# Design review of a minibinder against a Limosilactobacillus PepSY domain-containing protein

A tryptophan on a beta strand marked the binding site on this PepSY domain-containing protein from Limosilactobacillus, with two histidines, a lysine and an arginine nearby.

Target sequence: MVSVLGLAGLAGYSAGYLLADRGLSSEQVLRHVINTFEANGEIIGTWIHKHPEKYPYQDSILRVYHGGFRQQVGYEILSYEFFVDRRTGTVVELQLTDSTEAK

Starting binder sequence: QSAEERRELRLLRRALREFREIMAATGYPPSERPVSIRAVQLNTGEIRYYRLPMTVAVPPPGEKADPVVFYEKAGDDVYEFEIEIQ

A model of the two together, with the target as the first chain:
Amino acid sequence: MVSVLGLAGLAGYSAGYLLADRGLSSEQVLRHVINTFEANGEIIGTWIHKHPEKYPYQDSILRVYHGGFRQQVGYEILSYEFFVDRRTGTVVELQLTDSTEAK
Amino acid sequence: QSAEERRELRLLRRALREFREIMAATGYPPSERPVSIRAVQLNTGEIRYYRLPMTVAVPPPGEKADPVVFYEKAGDDVYEFEIEIQ
Repeated sequence: MVSVLGLAGLAGYSAGYLLADRGLSSEQVLRHVINTFEANGEIIGTWIHKHPEKYPYQDSILRVYHGGFRQQVGYEILSYEFFVDRRTGTVVELQLTDSTEAK
Repeated sequence: QSAEERRELRLLRRALREFREIMAATGYPPSERPVSIRAVQLNTGEIRYYRLPMTVAVPPPGEKADPVVFYEKAGDDVYEFEIEIQ
């Protein structure tokens, strides 16, 4: 099982100049996620729900985009699911959901 | 009819398979529904629309199935597929 500890270190990063009144679009969020993670291996596909959803976080409710990506790392394809704060671009949750052999 | 169209359809089939899996993860029972797709070739701006029946997990009445947007690469070409249950 792939550890998620290294993924937790990505929480809290944001593109500060993108804190406009409406926050980031789903396209901007997904581009940010791709740029953040593509160094670990080729991202072969991504998806994102078009509209933000409510996400309880600590003492508040965030508006987050929910999406995922598939990444080839060696001969494995790893599927990740993420939740990213619309206002700040912070990755508030990133989970490995599947791992298969690419062969 | 062209190599580009065949590539687009191959990537779309992959996106539709993933769309079915994303919806299935909700746990709702599947139902056959019309699914609409807006496909954009992001390098050229060319847009195509598709509509086809699919068996997918559907939220209960009163809840909206949010569109899912896919980005797929084939060489230098980038495609965007916006997929929505109607």

In the starting design, the binder's third strand paired with the target's strand, making backbone hydrogen bonds from P67, V69 and Y71 to target K50, I48 and T46. Binder E18, I22, V68 and F70 surrounded the tryptophan, W47, while binder D66 met the target loop at K50 and H51. All structures and binding outcomes here were predicted by computer, and none was measured.

Variant 1. E82W left predicted affinity essentially unchanged. In the binder's fourth strand, tryptophan still lay against target K50 but gave up the glutamate's salt bridge. Elsewhere, binder D66 gained contact with target H49, and binder K73 with target E42 and I44, for no net benefit. The starting design remained the current lead.

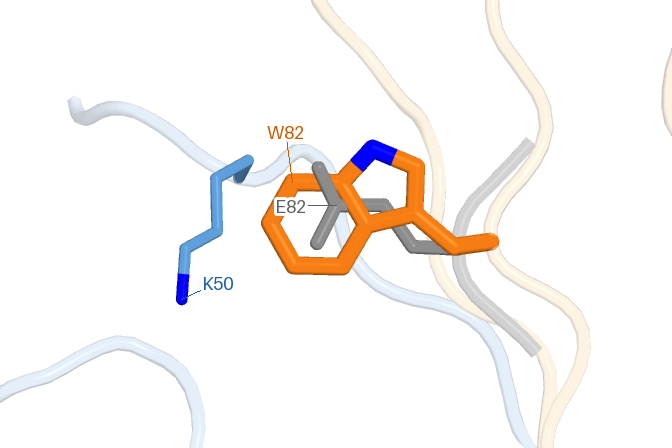
E82W beside target K50, with the old side chain in gray, the new one in orange and the target residue in blue. These views use one predicted model apiece and draw its polar contacts as dashes; the text follows the consensus of the predictions, so the two can differ.

Variant 2. V68H/Y71T was a far poorer predicted binder. V68 had rested against target W47 and H49, and Y71 against target L30. The variant could not be placed reliably on the target, so its contacts were unknown. A polar histidine may have suited the tryptophan surface badly, but the two mutations were not separated.

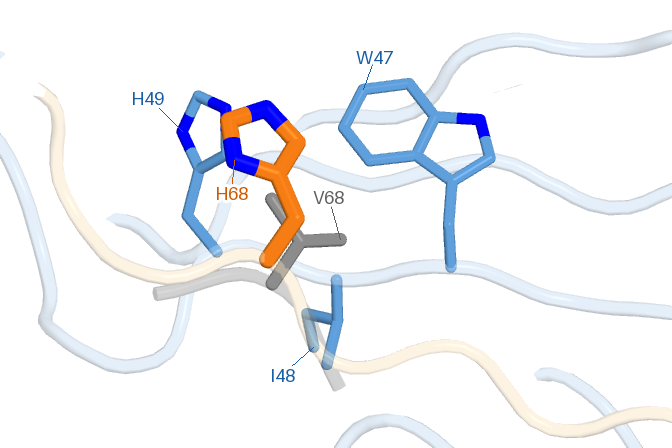
V68H with target W47, I48 and H49.

Variant 3. E82I made no appreciable difference to predicted binding. Isoleucine lost both the packing and the salt bridge with target K50, while binder K73 again reached target E42 and I44. The K50 salt bridge therefore appeared dispensable, or at least replaceable.

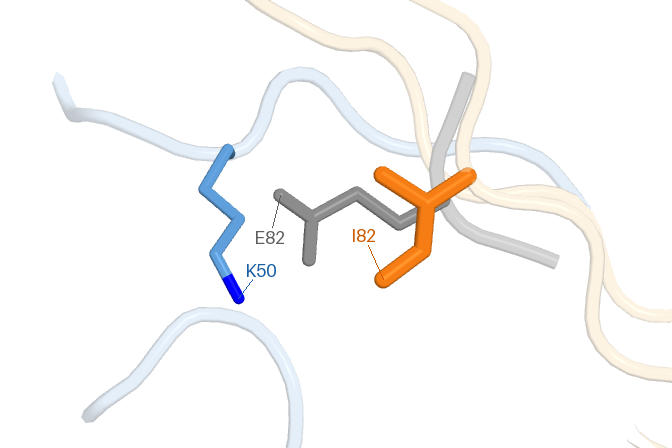
E82I with target K50.

Variant 4. Predicted affinity was lower with E18D/F70V. In the binder's first helix, the shorter aspartate kept the salt bridge to target R70 but lost its hydrogen bond and packing with W47. Valine still touched W47, though it offers less surface than phenylalanine. Either mutation could have weakened the fit around the tryptophan.

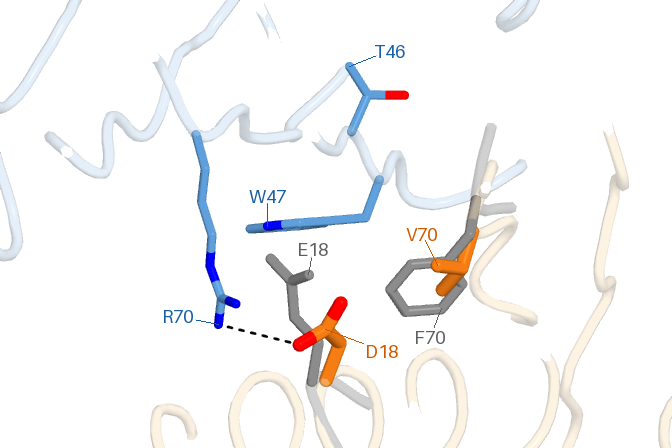
E18D/F70V with target T46, W47 and R70.

Variant 5. I37V gave a better predicted binder and became the current lead. Neither side chain at this position in the binder's first strand made a lasting contact with the target, so the contacts did not explain the gain.

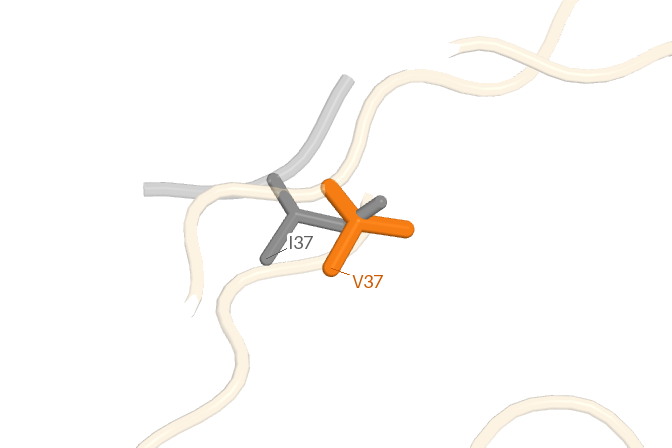
I37V, with no target residue near enough to be drawn.

Variant 6. With F70Y/E82Y, predicted affinity was much lower. Y70 still lay against target W47, whereas Y82 lost hold of target K50. Since position 82 had tolerated two other replacements, the hydroxyl added at position 70 was the likelier cause, although it was not tested alone.

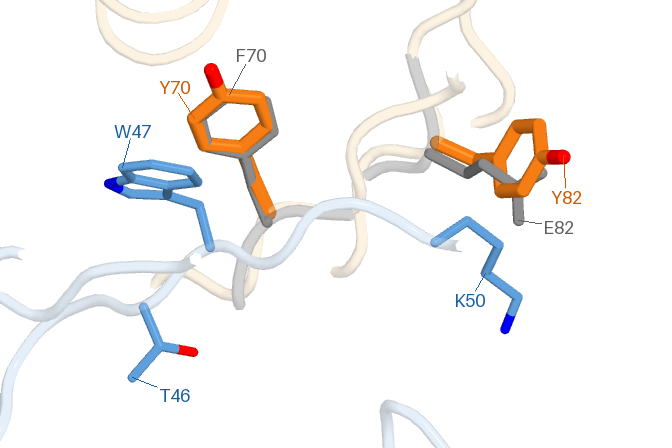
F70Y/E82Y with target T46, W47 and K50.

Variant 7. F70L alone produced a far poorer predicted binder. Leucine stayed in contact with target W47, so a hydrophobic contact was apparently not enough. The flat phenyl ring probably fitted the indole in a way that a branched aliphatic side chain could not.

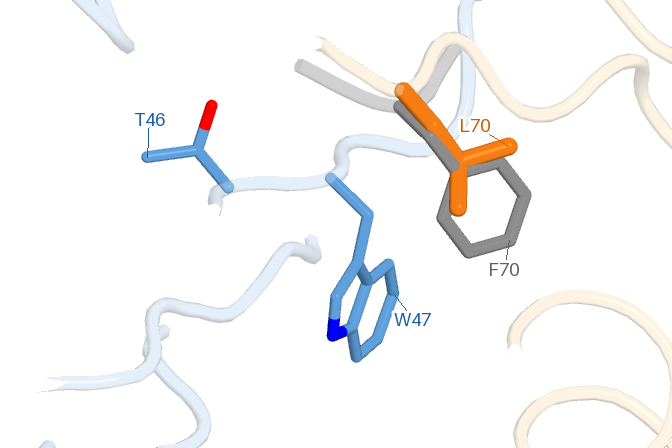
F70L with target T46 and W47.

Variant 8. D66N gave much higher predicted affinity and joined I37V in the current lead. Like aspartate, asparagine in this binder loop hydrogen-bonded to the backbone of target K50 and H51. It added packing and a backbone hydrogen bond with H49, while giving up packing on K50 and a hydrogen bond to the H51 side chain. A neutral amide, able to both donate and accept hydrogen bonds, may have settled more easily here than a charged carboxylate.

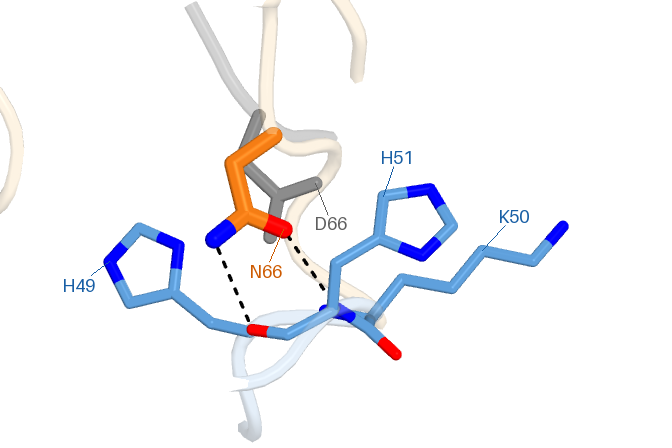
D66N with target H49, K50 and H51.

Variant 9. Y49D was level with the current lead in predicted binding and was not kept. This position in the binder's second strand had no persistent target contact before or after, consistent with its tolerating so different a side chain.

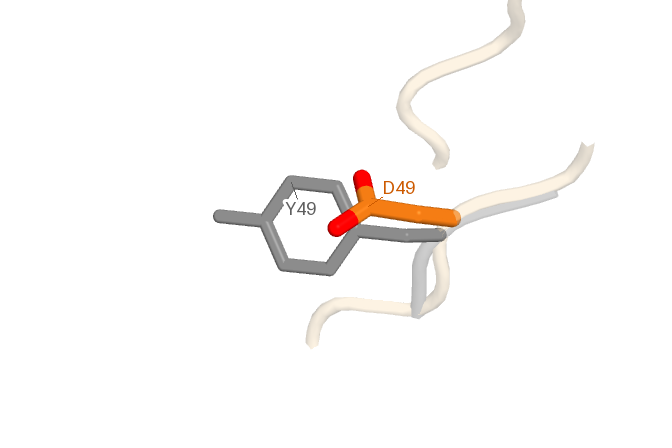
Binder Y49D, with no target residue near enough to be drawn.

Variant 10. Predicted affinity was far lower for F70T, and no reliable bound structure emerged. Small, polar threonine presumably could not replace the phenyl ring against target W47. This agreed with the losses in the variants carrying valine, tyrosine or leucine there.

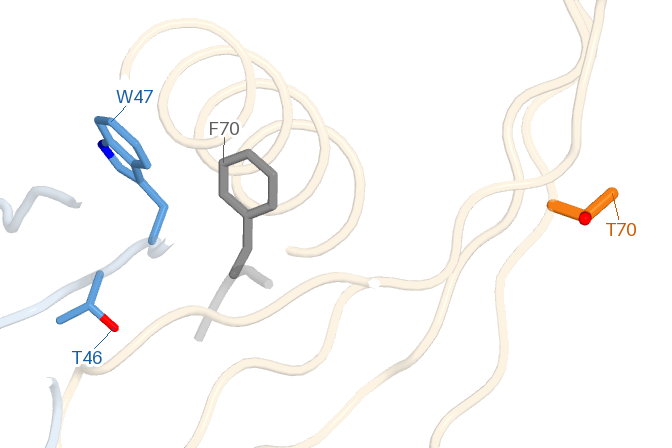
F70T laid onto the earlier design's pose, with target T46 and W47.

Variant 11. A65K left predicted affinity about where it was. Both alanine and lysine in this binder loop only grazed target H51. Binder N66 lost its backbone hydrogen bond to target H49 at no evident cost, which suggested that this bond alone did not account for the benefit of asparagine.

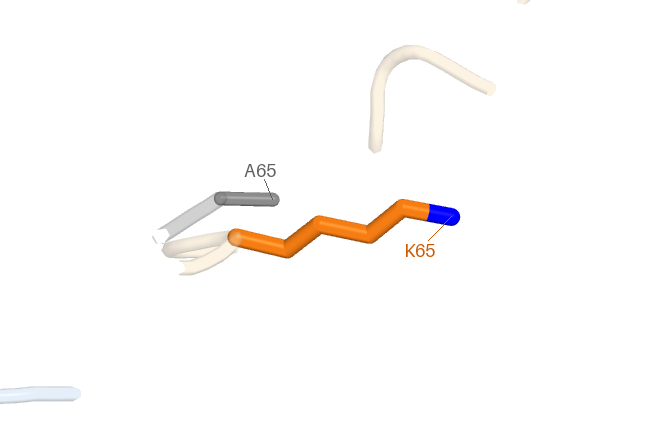
A65K, with no target residue near enough to be drawn.

Variant 12. A74S was neither a better nor a poorer predicted binder. Although it belonged to the binder's pairing strand, position 74 made no stable target contact as either alanine or serine.

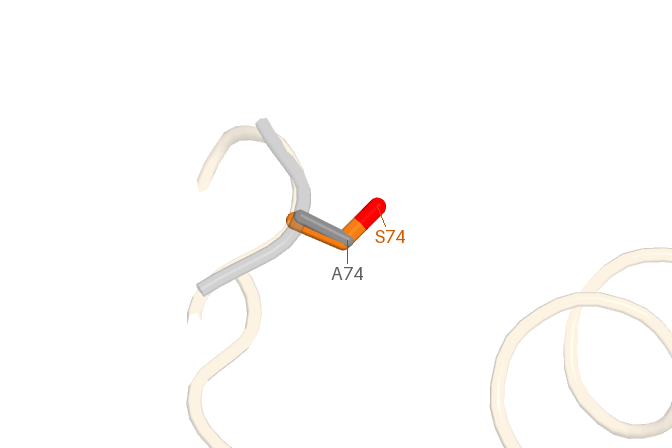
A74S, with no target residue near enough to be drawn.

Variant 13. N66H made a much poorer predicted binder. Histidine touched and hydrogen-bonded to target H51, but lost the contacts with H49 and the bonds to the K50 and H51 backbone. Binder V69 gained contact with target K50, while the backbone bond that K73 made to target I44 in the current lead disappeared. The bulkier ring may have shifted the strand pairing.

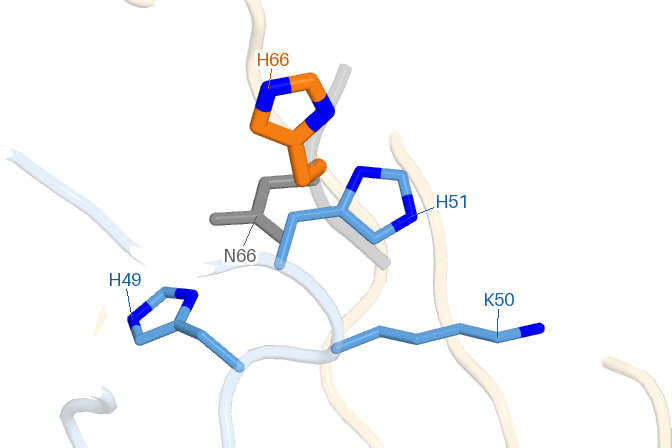
N66H with target H49, K50 and H51.

Variant 14. N66D/Y71T roughly matched the current lead in predicted affinity and was not carried forward. Aspartate resumed its earlier contacts, and threonine kept the backbone bond to target T46 without touching L30. Because D66N had been a large gain, Y71T may have offset its reversal, though the contacts did not show how. The result also pointed to V68H as the likelier problem in variant 2.

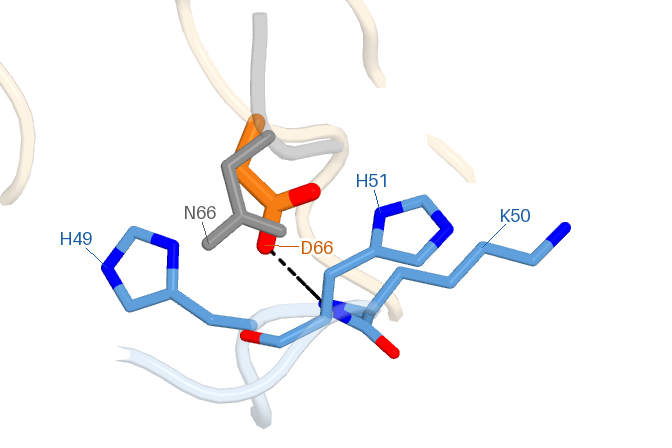
N66D with target H49, K50 and H51.

Variant 15. Predicted affinity was higher with N43S/Y71H, and both mutations entered the current lead. Binder loop position 43 had no lasting target contact in either form. H71 preserved the backbone bond to target T46 and, like threonine, gave up the packing against L30. No new contact explained the gain, and neither mutation could be credited alone.

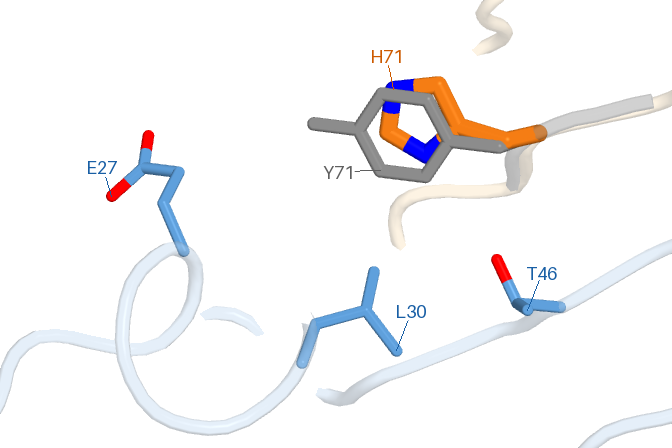
Y71H with target E27, L30 and T46.

Variant 16. E18D had no clear effect on predicted binding. In the current lead, E18 only brushed target W47 and R70, so little was lost when aspartate fell out of contact. This made F70V the more probable cause of the loss in variant 4, although E18 had been more engaged in that background.

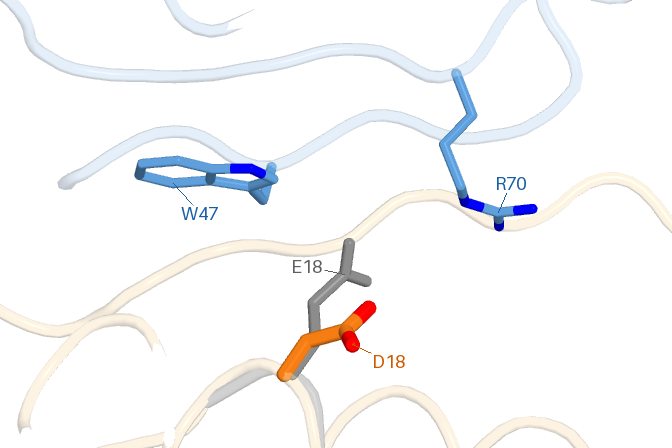
E18D with target W47 and R70.

Variant 17. N66E was a poorer predicted binder. Glutamate retained only the packing against target H51, and a new contact between binder V69 and target K50 did not compensate. Its extra methylene probably carried the polar group past the loop backbone that both asparagine and aspartate could bond to.

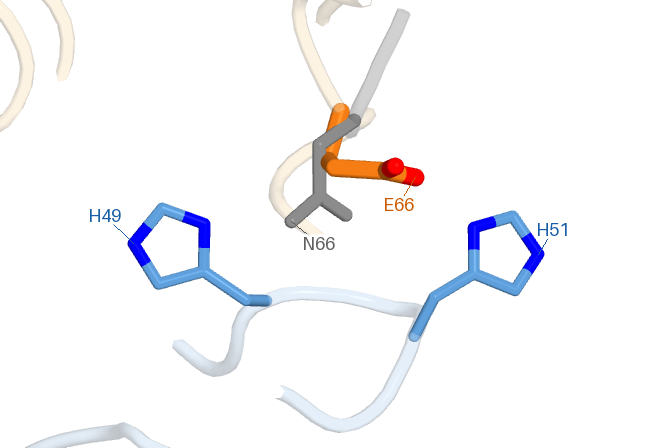
N66E with target H49 and H51, the old binder laid onto the new pose.

Variant 18. With R14W, predicted affinity stayed about the same. Tryptophan in the binder's first helix kept the packing against target R70 and removed a pairing of like charges, and binder K73 gained a hydrogen bond to the backbone of target I43. The neighbouring positive charges had apparently cost little, and the mutation was not kept.

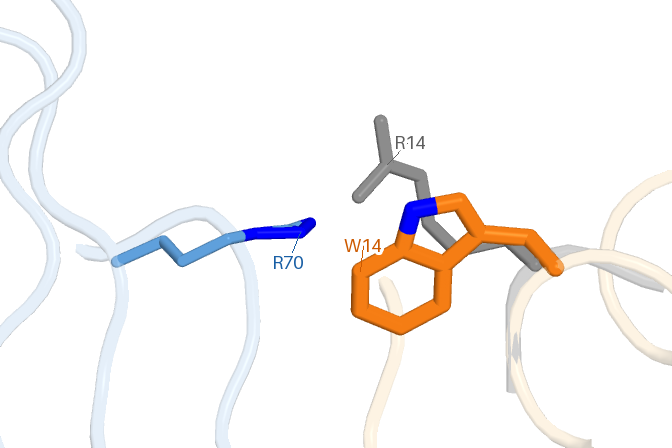
R14W with target R70.

The best design overall was variant 15, which carried I37V/N43S/D66N/Y71H and was a far better predicted binder than the start.

Final binder sequence: QSAEERRELRLLRRALREFREIMAATGYPPSERPVSVRAVQLSTGEIRYYRLPMTVAVPPPGEKANPVVFHEKAGDDVYEFEIEIQ

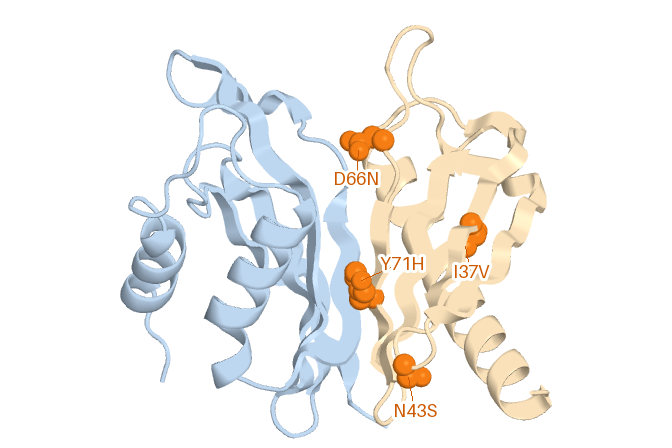
The final complex, with the target in pale blue, the binder in pale orange and the side chains that differ from the start as orange spheres.

The predictions favored a binder that paired a strand with the target's, using the backbones of positions 67, 69, 71 and 73 against target K50, I48, T46 and I44. Target W47 was best covered by phenylalanine at binder position 70, alongside the nonpolar V68 and I22. Asparagine was favored at position 66, where a short polar side chain could reach the backbone of target K50 and H51. Position 71 did not need tyrosine's packing on target L30, and histidine there was favored together with S43. V37 helped without a steady target contact.

Around this core, binder E72, K73 and E82 formed salt bridges with target R70, E42 and K50, but the charge changes tried singly at positions 14, 49, 65 and 82 made little predicted difference. The predictions argued against replacing F70, against histidine or glutamate at position 66 and, less certainly, against histidine at position 68.